Side-chain changes in a minibinder against Os11g0173750

The target was the Os11g0173750 protein from the grass family, Poaceae, and the sequence used may represent one domain of it.

Target sequence: MQSVECAGGGQISTAADVYSFGVVLLEIFIRRRPTDDMFKDGLSIAKFTEMNIPDKMLQIVDPQLVQELSLCKEDSVINDENGAQCVLSVLNIGLCCTDSAPSKRISMQEAADKLHTIRDSYLRGY

The binder was a helical miniprotein of 90 residues.

Starting sequence: GSRSEAAVRALKRIASRLIDIADEYPEEARALGAFLIIFLAVFAEYLGGKSLDPEELLPLLFEDVVEKIRNPELREEIKEEIEEFVRELA

The site on the target was mostly helical. It presented nonpolar and aromatic side chains, including Phe21, Val24, Ile28, Leu115 and Tyr122, among charged ones such as Asp17, Glu68 and Arg119. The binder faced it mainly with its first two helices.

All structures and effects described here were computed, not measured, with each effect resting on a model's assessment of the predicted interface. Every mutant was made from the best binder so far, the incumbent, and compared with it.

The first mutant combined L11R, R30I, G48F and D64I, and its predicted affinity was far lower. In the starting binder, Leu11 lay against target Phe21 and Val24, while Arg30 and Asp64 formed salt bridges with target Asp80 and Arg119. The mutant could not be placed reliably. A charge in a nonpolar patch, lost ion pairs and added bulk at position 48 were all possible causes.

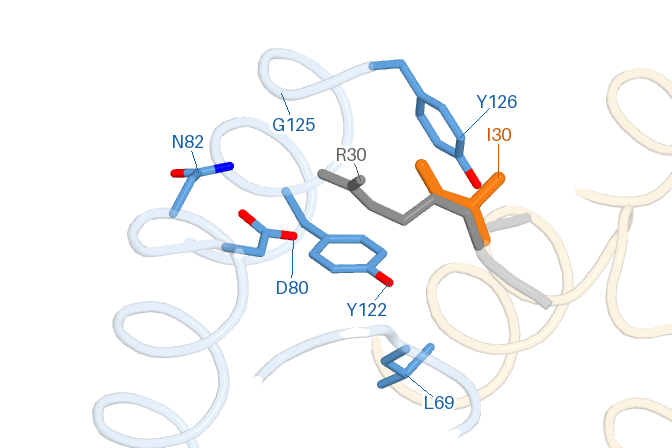
R30I is laid onto the earlier pose near target Asp80, Tyr122 and Tyr126, with the old side chain gray, the new one orange and target residues blue. Each close-up shows one of several predicted models, with close polar atoms joined by dashes; the text follows the consensus of the predictions, so the two can differ.

D23K with E67D left predicted affinity about the same. Binder Asp23 had sat close to the like charge of target Glu68, and lysine removed that pairing while keeping the backbone hydrogen bond. Relieving the apparent repulsion seemed to be worth little. Binder position 67 made no lasting contact with either side chain.

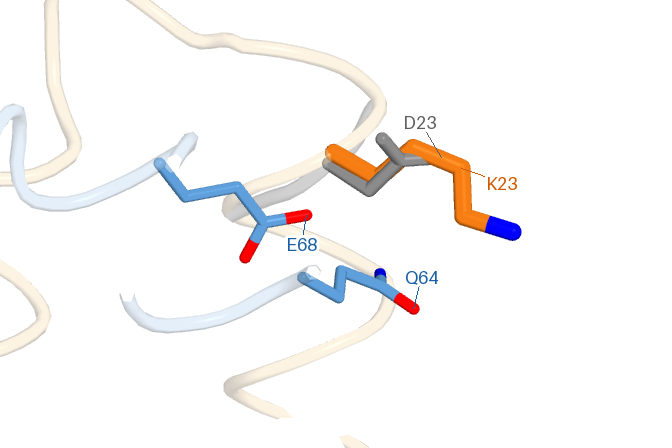
D23K is shown with target Gln64 and Glu68.

Predicted affinity was far lower for A41L with G49F. Binder Ala41 had rested against target Leu115 and His116, and Gly49, in a loop, had grazed target Ile12. Crowding or a loss of loop flexibility might have been responsible, but there was no dependable model of the complex to inspect.

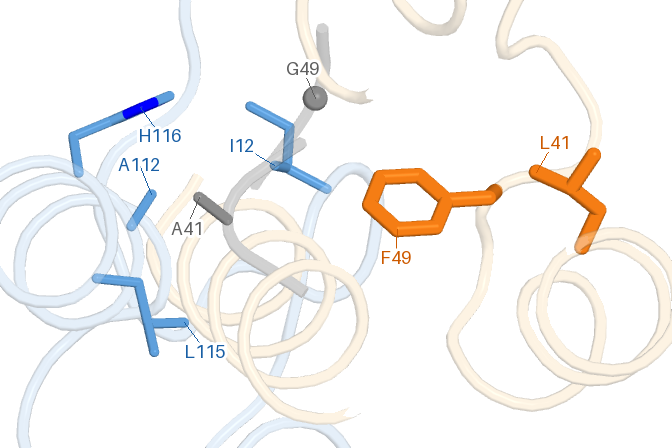
A41L and G49F are laid onto the earlier pose beside target Ile12, Ala112, Leu115 and His116.

V8I and G33L gave far higher predicted affinity, and this mutant became the incumbent. Gly33, in the binder's second helix, had only brushed the target, whereas leucine reached target Phe29, Leu69, Cys86 and Tyr122. In the first helix, Ile8 met target Ser20 and Phe21 in place of Val24. Filling an empty nonpolar space at position 33 was the likeliest explanation, although neither mutation was tested alone.

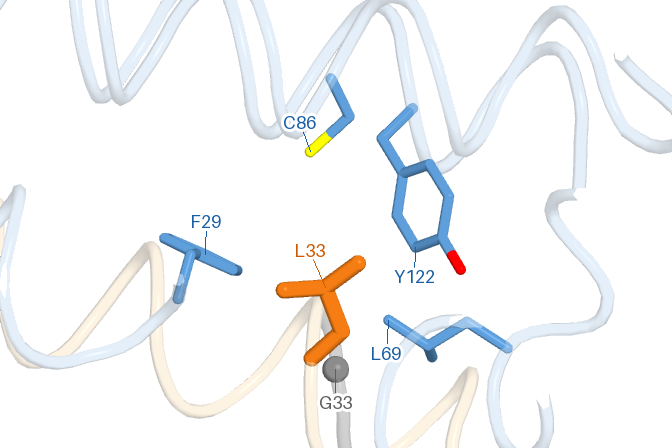
G33L is shown among target Phe29, Leu69, Cys86 and Tyr122.

With A31K and L33K, predicted affinity was far lower. Binder Lys33 left the leucine's partners for target Leu65 and Glu68, Lys31 found no steady partner, and the binder shifted. Burying a charge is costly, so lysine was probably a poor occupant of the space that leucine had filled.

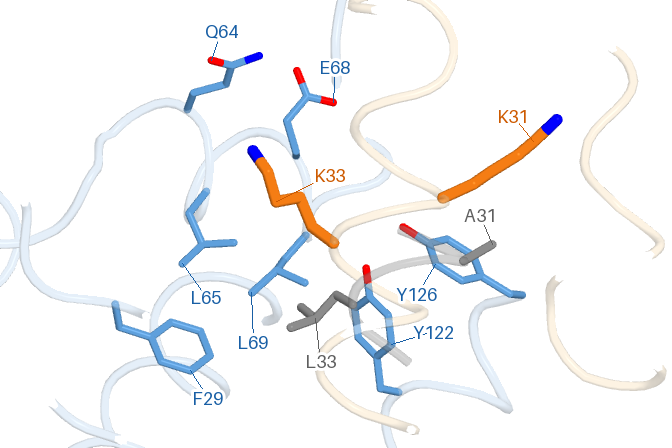
L33K and A31K are shown with target Phe29, Leu65, Glu68, Leu69, Tyr122 and Tyr126.

L36R with E45I lowered predicted affinity. Binder Arg36 still lay on target Ile28, but brought a charge to a hydrocarbon surface. Binder Ile45 lost the glutamate's hydrogen bond to target His116 and scarcely reached target Ala112. Either change could have contributed.

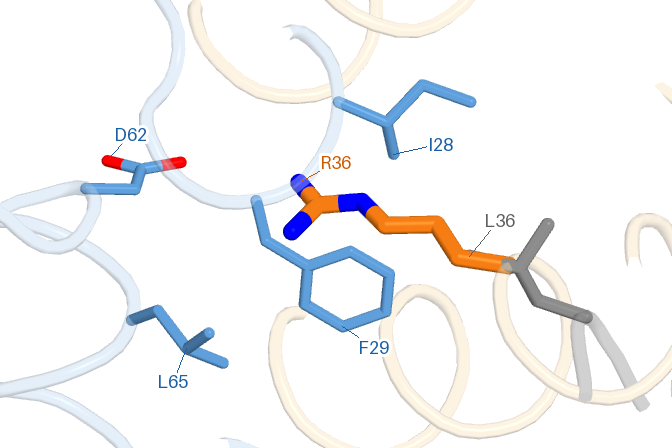
L36R is shown with target Ile28, Phe29, Asp62 and Leu65.

L36M and D64N produced higher predicted affinity, and both were carried forward. The binder's flexible, nonpolar Met36 touched target Phe29 as well as Ile28. In the third helix, Asn64 exchanged the salt bridge with target Arg119 for packing against target Leu123 and Tyr126, with a backbone hydrogen bond to the latter. The binder also moved, pairing its Asp20 with target Arg33, so the gain may have been spread across the interface.

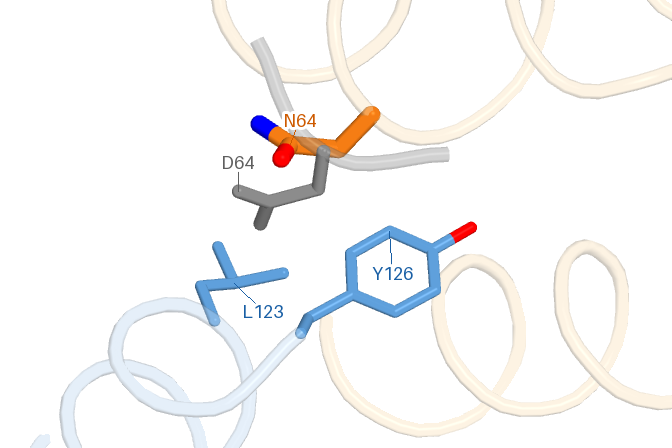
D64N is shown near target Leu123 and Tyr126, with the old binder laid onto the new pose.

A6R with E67D made no appreciable difference to predicted affinity. Neither binder position engaged the target consistently before or after mutation, which fitted the outcome.

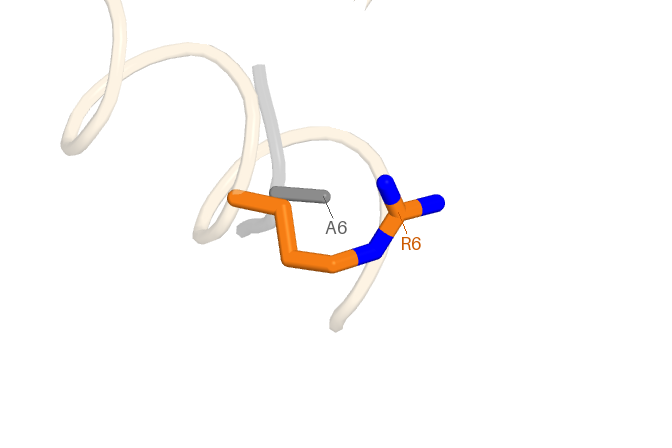
A6R is shown with no target residue near enough to be drawn.

For L60F with K68L, predicted affinity was lower. Binder Leu60 had lain along target Arg119, whose long side chain offers a packing surface as well as a charge, but phenylalanine made only glancing contact there. Binder residue 68 moved from target Tyr126 to Leu123 as the pose changed. The rigid ring at position 60 may have fitted less well than leucine.

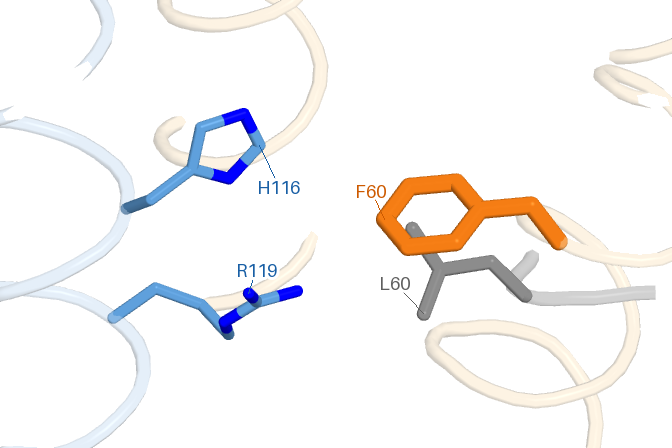
L60F is shown by target His116 and Arg119, with the old binder laid onto the new pose.

A mutant carrying I8V, I19V, A41L and K68Y had far lower predicted affinity. Binder Leu41 added target Ala112 and His116 to its neighbours, yet the binder shifted, its Leu11 left target Phe21, and its Ser4 lost a hydrogen bond to target Asp17. The shorter Val19 met target Leu65 instead of Glu27 and Ile28. Extra contact at one spot apparently did not offset the disruption elsewhere.

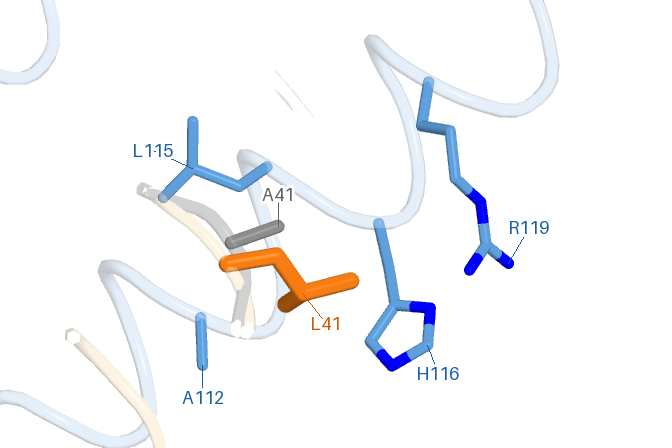
A41L is shown with target Ala112, Leu115, His116 and Arg119.

G48F together with L60Y also sent predicted affinity far lower. Binder Phe48 gained packing against target Gln109, but Tyr60 only skimmed target Arg119, and binder Leu33 lost target Leu65 and Val87. Aromatic rings at positions 48 and 60 had now each appeared in two losing mutants, which suggested a poor fit without isolating either.

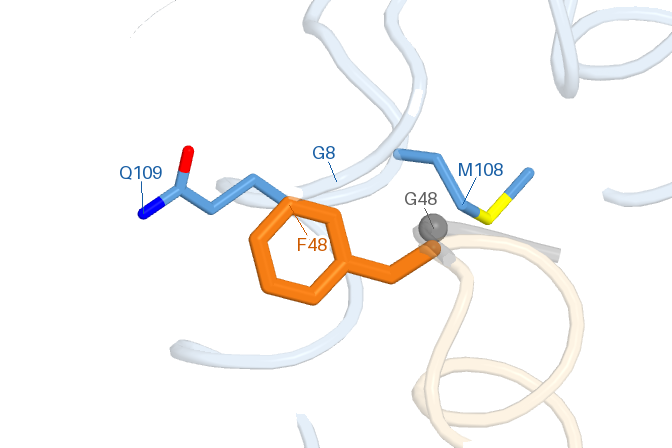
G48F is shown with target Gly8, Met108 and Gln109.

Predicted affinity came out lower with D23F and A31I. Binder Phe23 replaced an acid near target Asp62 and spread over target Gln64, Leu65 and Glu68, while Ile31, like alanine, hardly reached target Tyr126. These local changes looked harmless or helpful and did not explain the loss, though neighbouring contacts also rearranged.

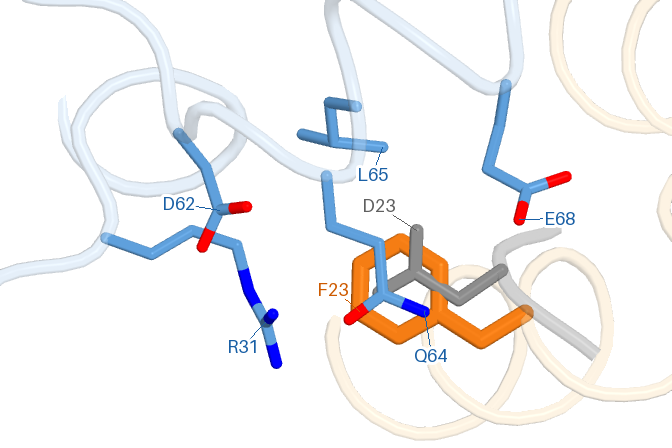
D23F is shown near target Asp62, Gln64, Leu65 and Glu68, with the old binder laid onto the new pose.

L47Y with K68V held predicted affinity roughly level. Binder Tyr47 kept the leucine's packing against target Phe21 and Met108 and added target Asp17, but lost a backbone hydrogen bond to target Ser13. Binder Val68 no longer reached target Tyr126. Gains and losses may have cancelled in the shifted pose, and the incumbent stayed.

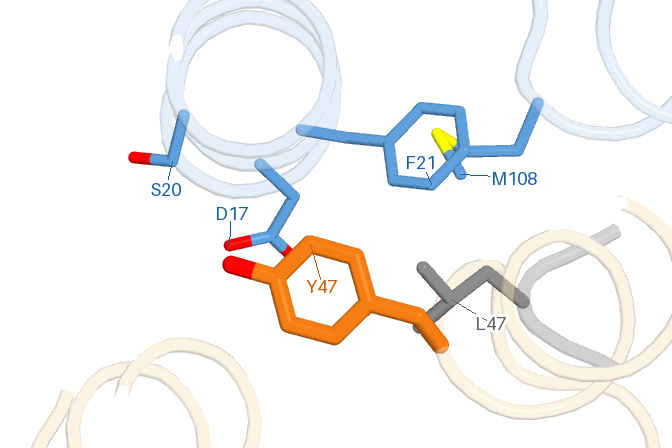
L47Y is shown with target Asp17, Ser20, Phe21 and Met108.

A44Y and E45N resulted in far lower predicted affinity, and the complex could not be modelled with confidence. Binder Ala44 had nestled against target Phe21 and Ala112, with Glu45 against target His116. An alanine already touching two helices may leave little room for a ring, so crowding by tyrosine was a reasonable inference.

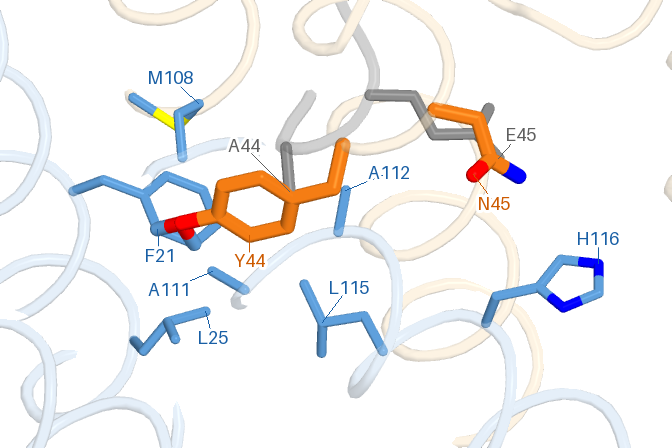
A44Y and E45N are shown with target Phe21, Ala112, Leu115 and His116.

The combination of A31S, A34E, L40I and A41R had far lower predicted affinity. Binder Glu34 formed a salt bridge with target Arg119, and binder Arg41 a hydrogen bond with target His116. However, position 34 gave up target Tyr126, and the branched Ile40 traded target Phe29 for Leu115. The new polar bonds may not have repaid the cost of removing water from charged groups.

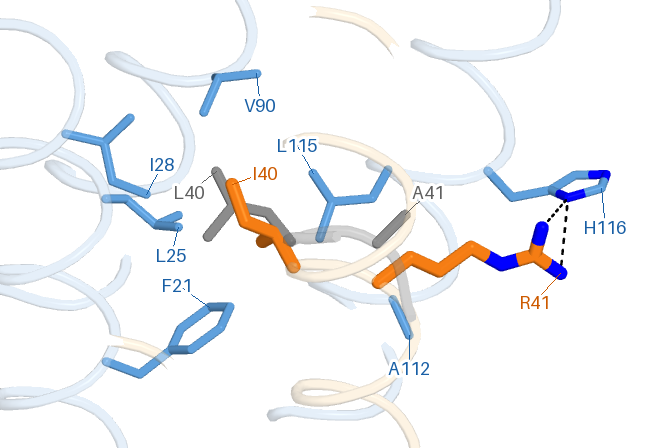
L40I and A41R are shown with target Phe21, Leu25, Leu115 and His116.

Predicted affinity was essentially unchanged by R3W, R30H, A41Y and E45N. Binder Trp3 stayed clear of the target, while His30 exchanged a salt bridge with target Glu68 for hydrogen bonds to target Leu69 and Tyr122. Binder Tyr41 lay across target Leu115, His116 and Arg119, and Asn45 let go of His116. Size alone at position 41 therefore seemed unlikely to explain the earlier losses, and the tolerance of E45N here cast more suspicion on A44Y.

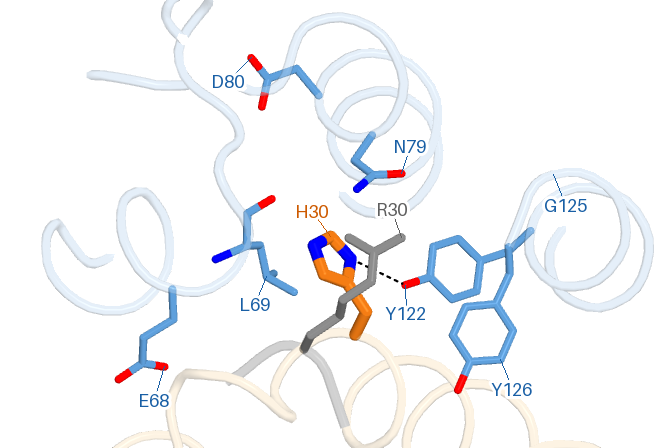
R30H is shown with target Glu68, Leu69, Tyr122 and Tyr126.

I19L, I37F, F43V and K68R gave higher predicted affinity and made a new incumbent. Binder Phe37 kept the isoleucine's contacts with target Arg119 and Tyr122 and extended to Cys86, Val90 and Ile118. Binder Leu19 lay against target Ile28 and Arg31, Val43 settled against target Phe21, and Arg68 stayed on target Tyr126. Fuller occupation of a nonpolar recess by Phe37 was a plausible reason, but the credit belonged to the set.

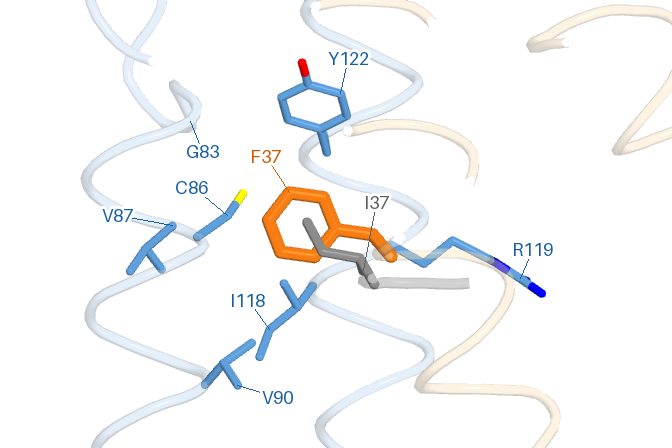
I37F is shown among target Cys86, Val90, Ile118, Arg119 and Tyr122.

After A29R and M36L, predicted affinity stayed about where it was. Binder Arg29 kept target Glu68, added target Gln64 and Leu65, and hydrogen bonded to the backbone of Gln64, with no evident net benefit. Binder Leu36 touched target Ile28 and Phe29, suggesting that either leucine or methionine could serve in this setting.

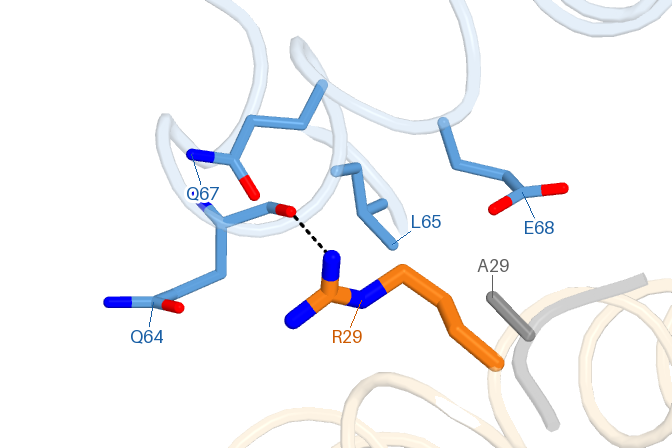
A29R is shown with target Gln64, Leu65, Gln67 and Glu68.

G1S with S4H likewise left predicted affinity little changed. Binder His4 still touched target Asp17, but its hydrogen bond went to target Ser20 instead, apparently an even exchange. Ser1, at the tip of the binder, had no stable contact.

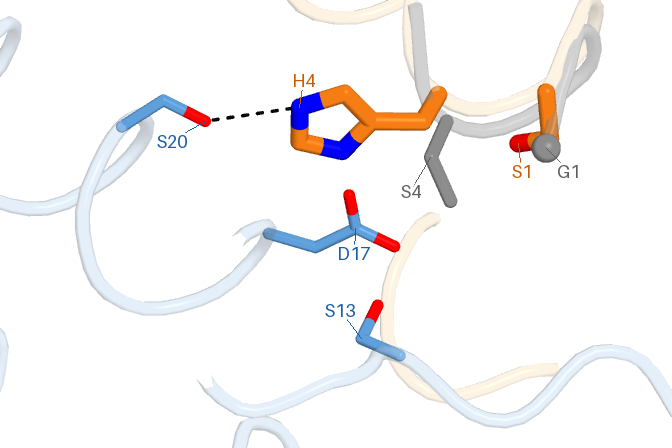
S4H and G1S are shown with target Ser13, Asp17 and Ser20.

The best design overall was the incumbent carrying V8I, I19L, G33L, L36M, I37F, F43V, D64N and K68R. Its predicted affinity was far higher than that of the starting binder, and its interface was modelled with confidence.

Final sequence: GSRSEAAIRALKRIASRLLDIADEYPEEARALLAFMFIFLAVVAEYLGGKSLDPEELLPLLFENVVERIRNPELREEIKEEIEEFVRELA

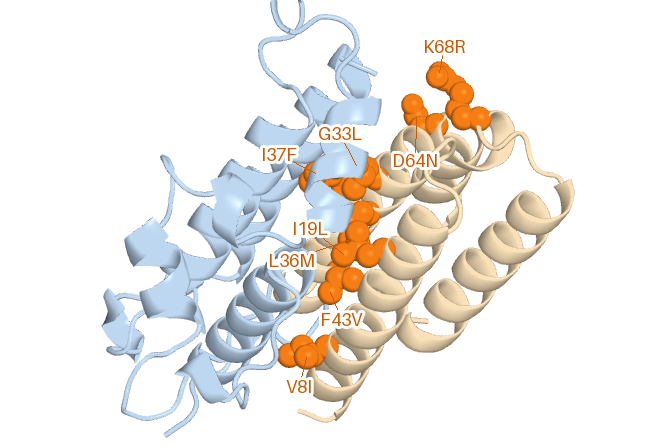
The whole final complex is shown with the target pale blue, the binder pale orange and side chains that differ from the start as orange spheres.

The predictions favored a binder whose second helix presented a continuous nonpolar face. Leu33 lay by target Tyr122, Phe37 reached target Cys86, Val90 and Ile118, methionine or leucine at 36 covered target Ile28, and Leu40 met target Leu25 and Leu115. Binder Leu11, Val43, a small Ala44 and Leu47 surrounded target Phe21, while Leu19 added cover for target Ile28. Around this core, the favored design paired its Ser4 with target Asp17, Asp20 with target Arg31 and Glu45 with target His116, and set Leu60 against target Arg119 and Asn64 and Arg68 against target Tyr126.

The predictions disfavored mutants with charges at binder positions 11, 33, 34 or 36, or aromatic rings at 23, 44, 48, 49 or 60. Alanine was the safest choice at 41, although tyrosine was tolerated in one combination. Because mutations always came in groups, these preferences remained inferences. Added polar contacts alone were a poor guide, and the gains in predicted affinity all came with fuller nonpolar packing along the binder's second helix.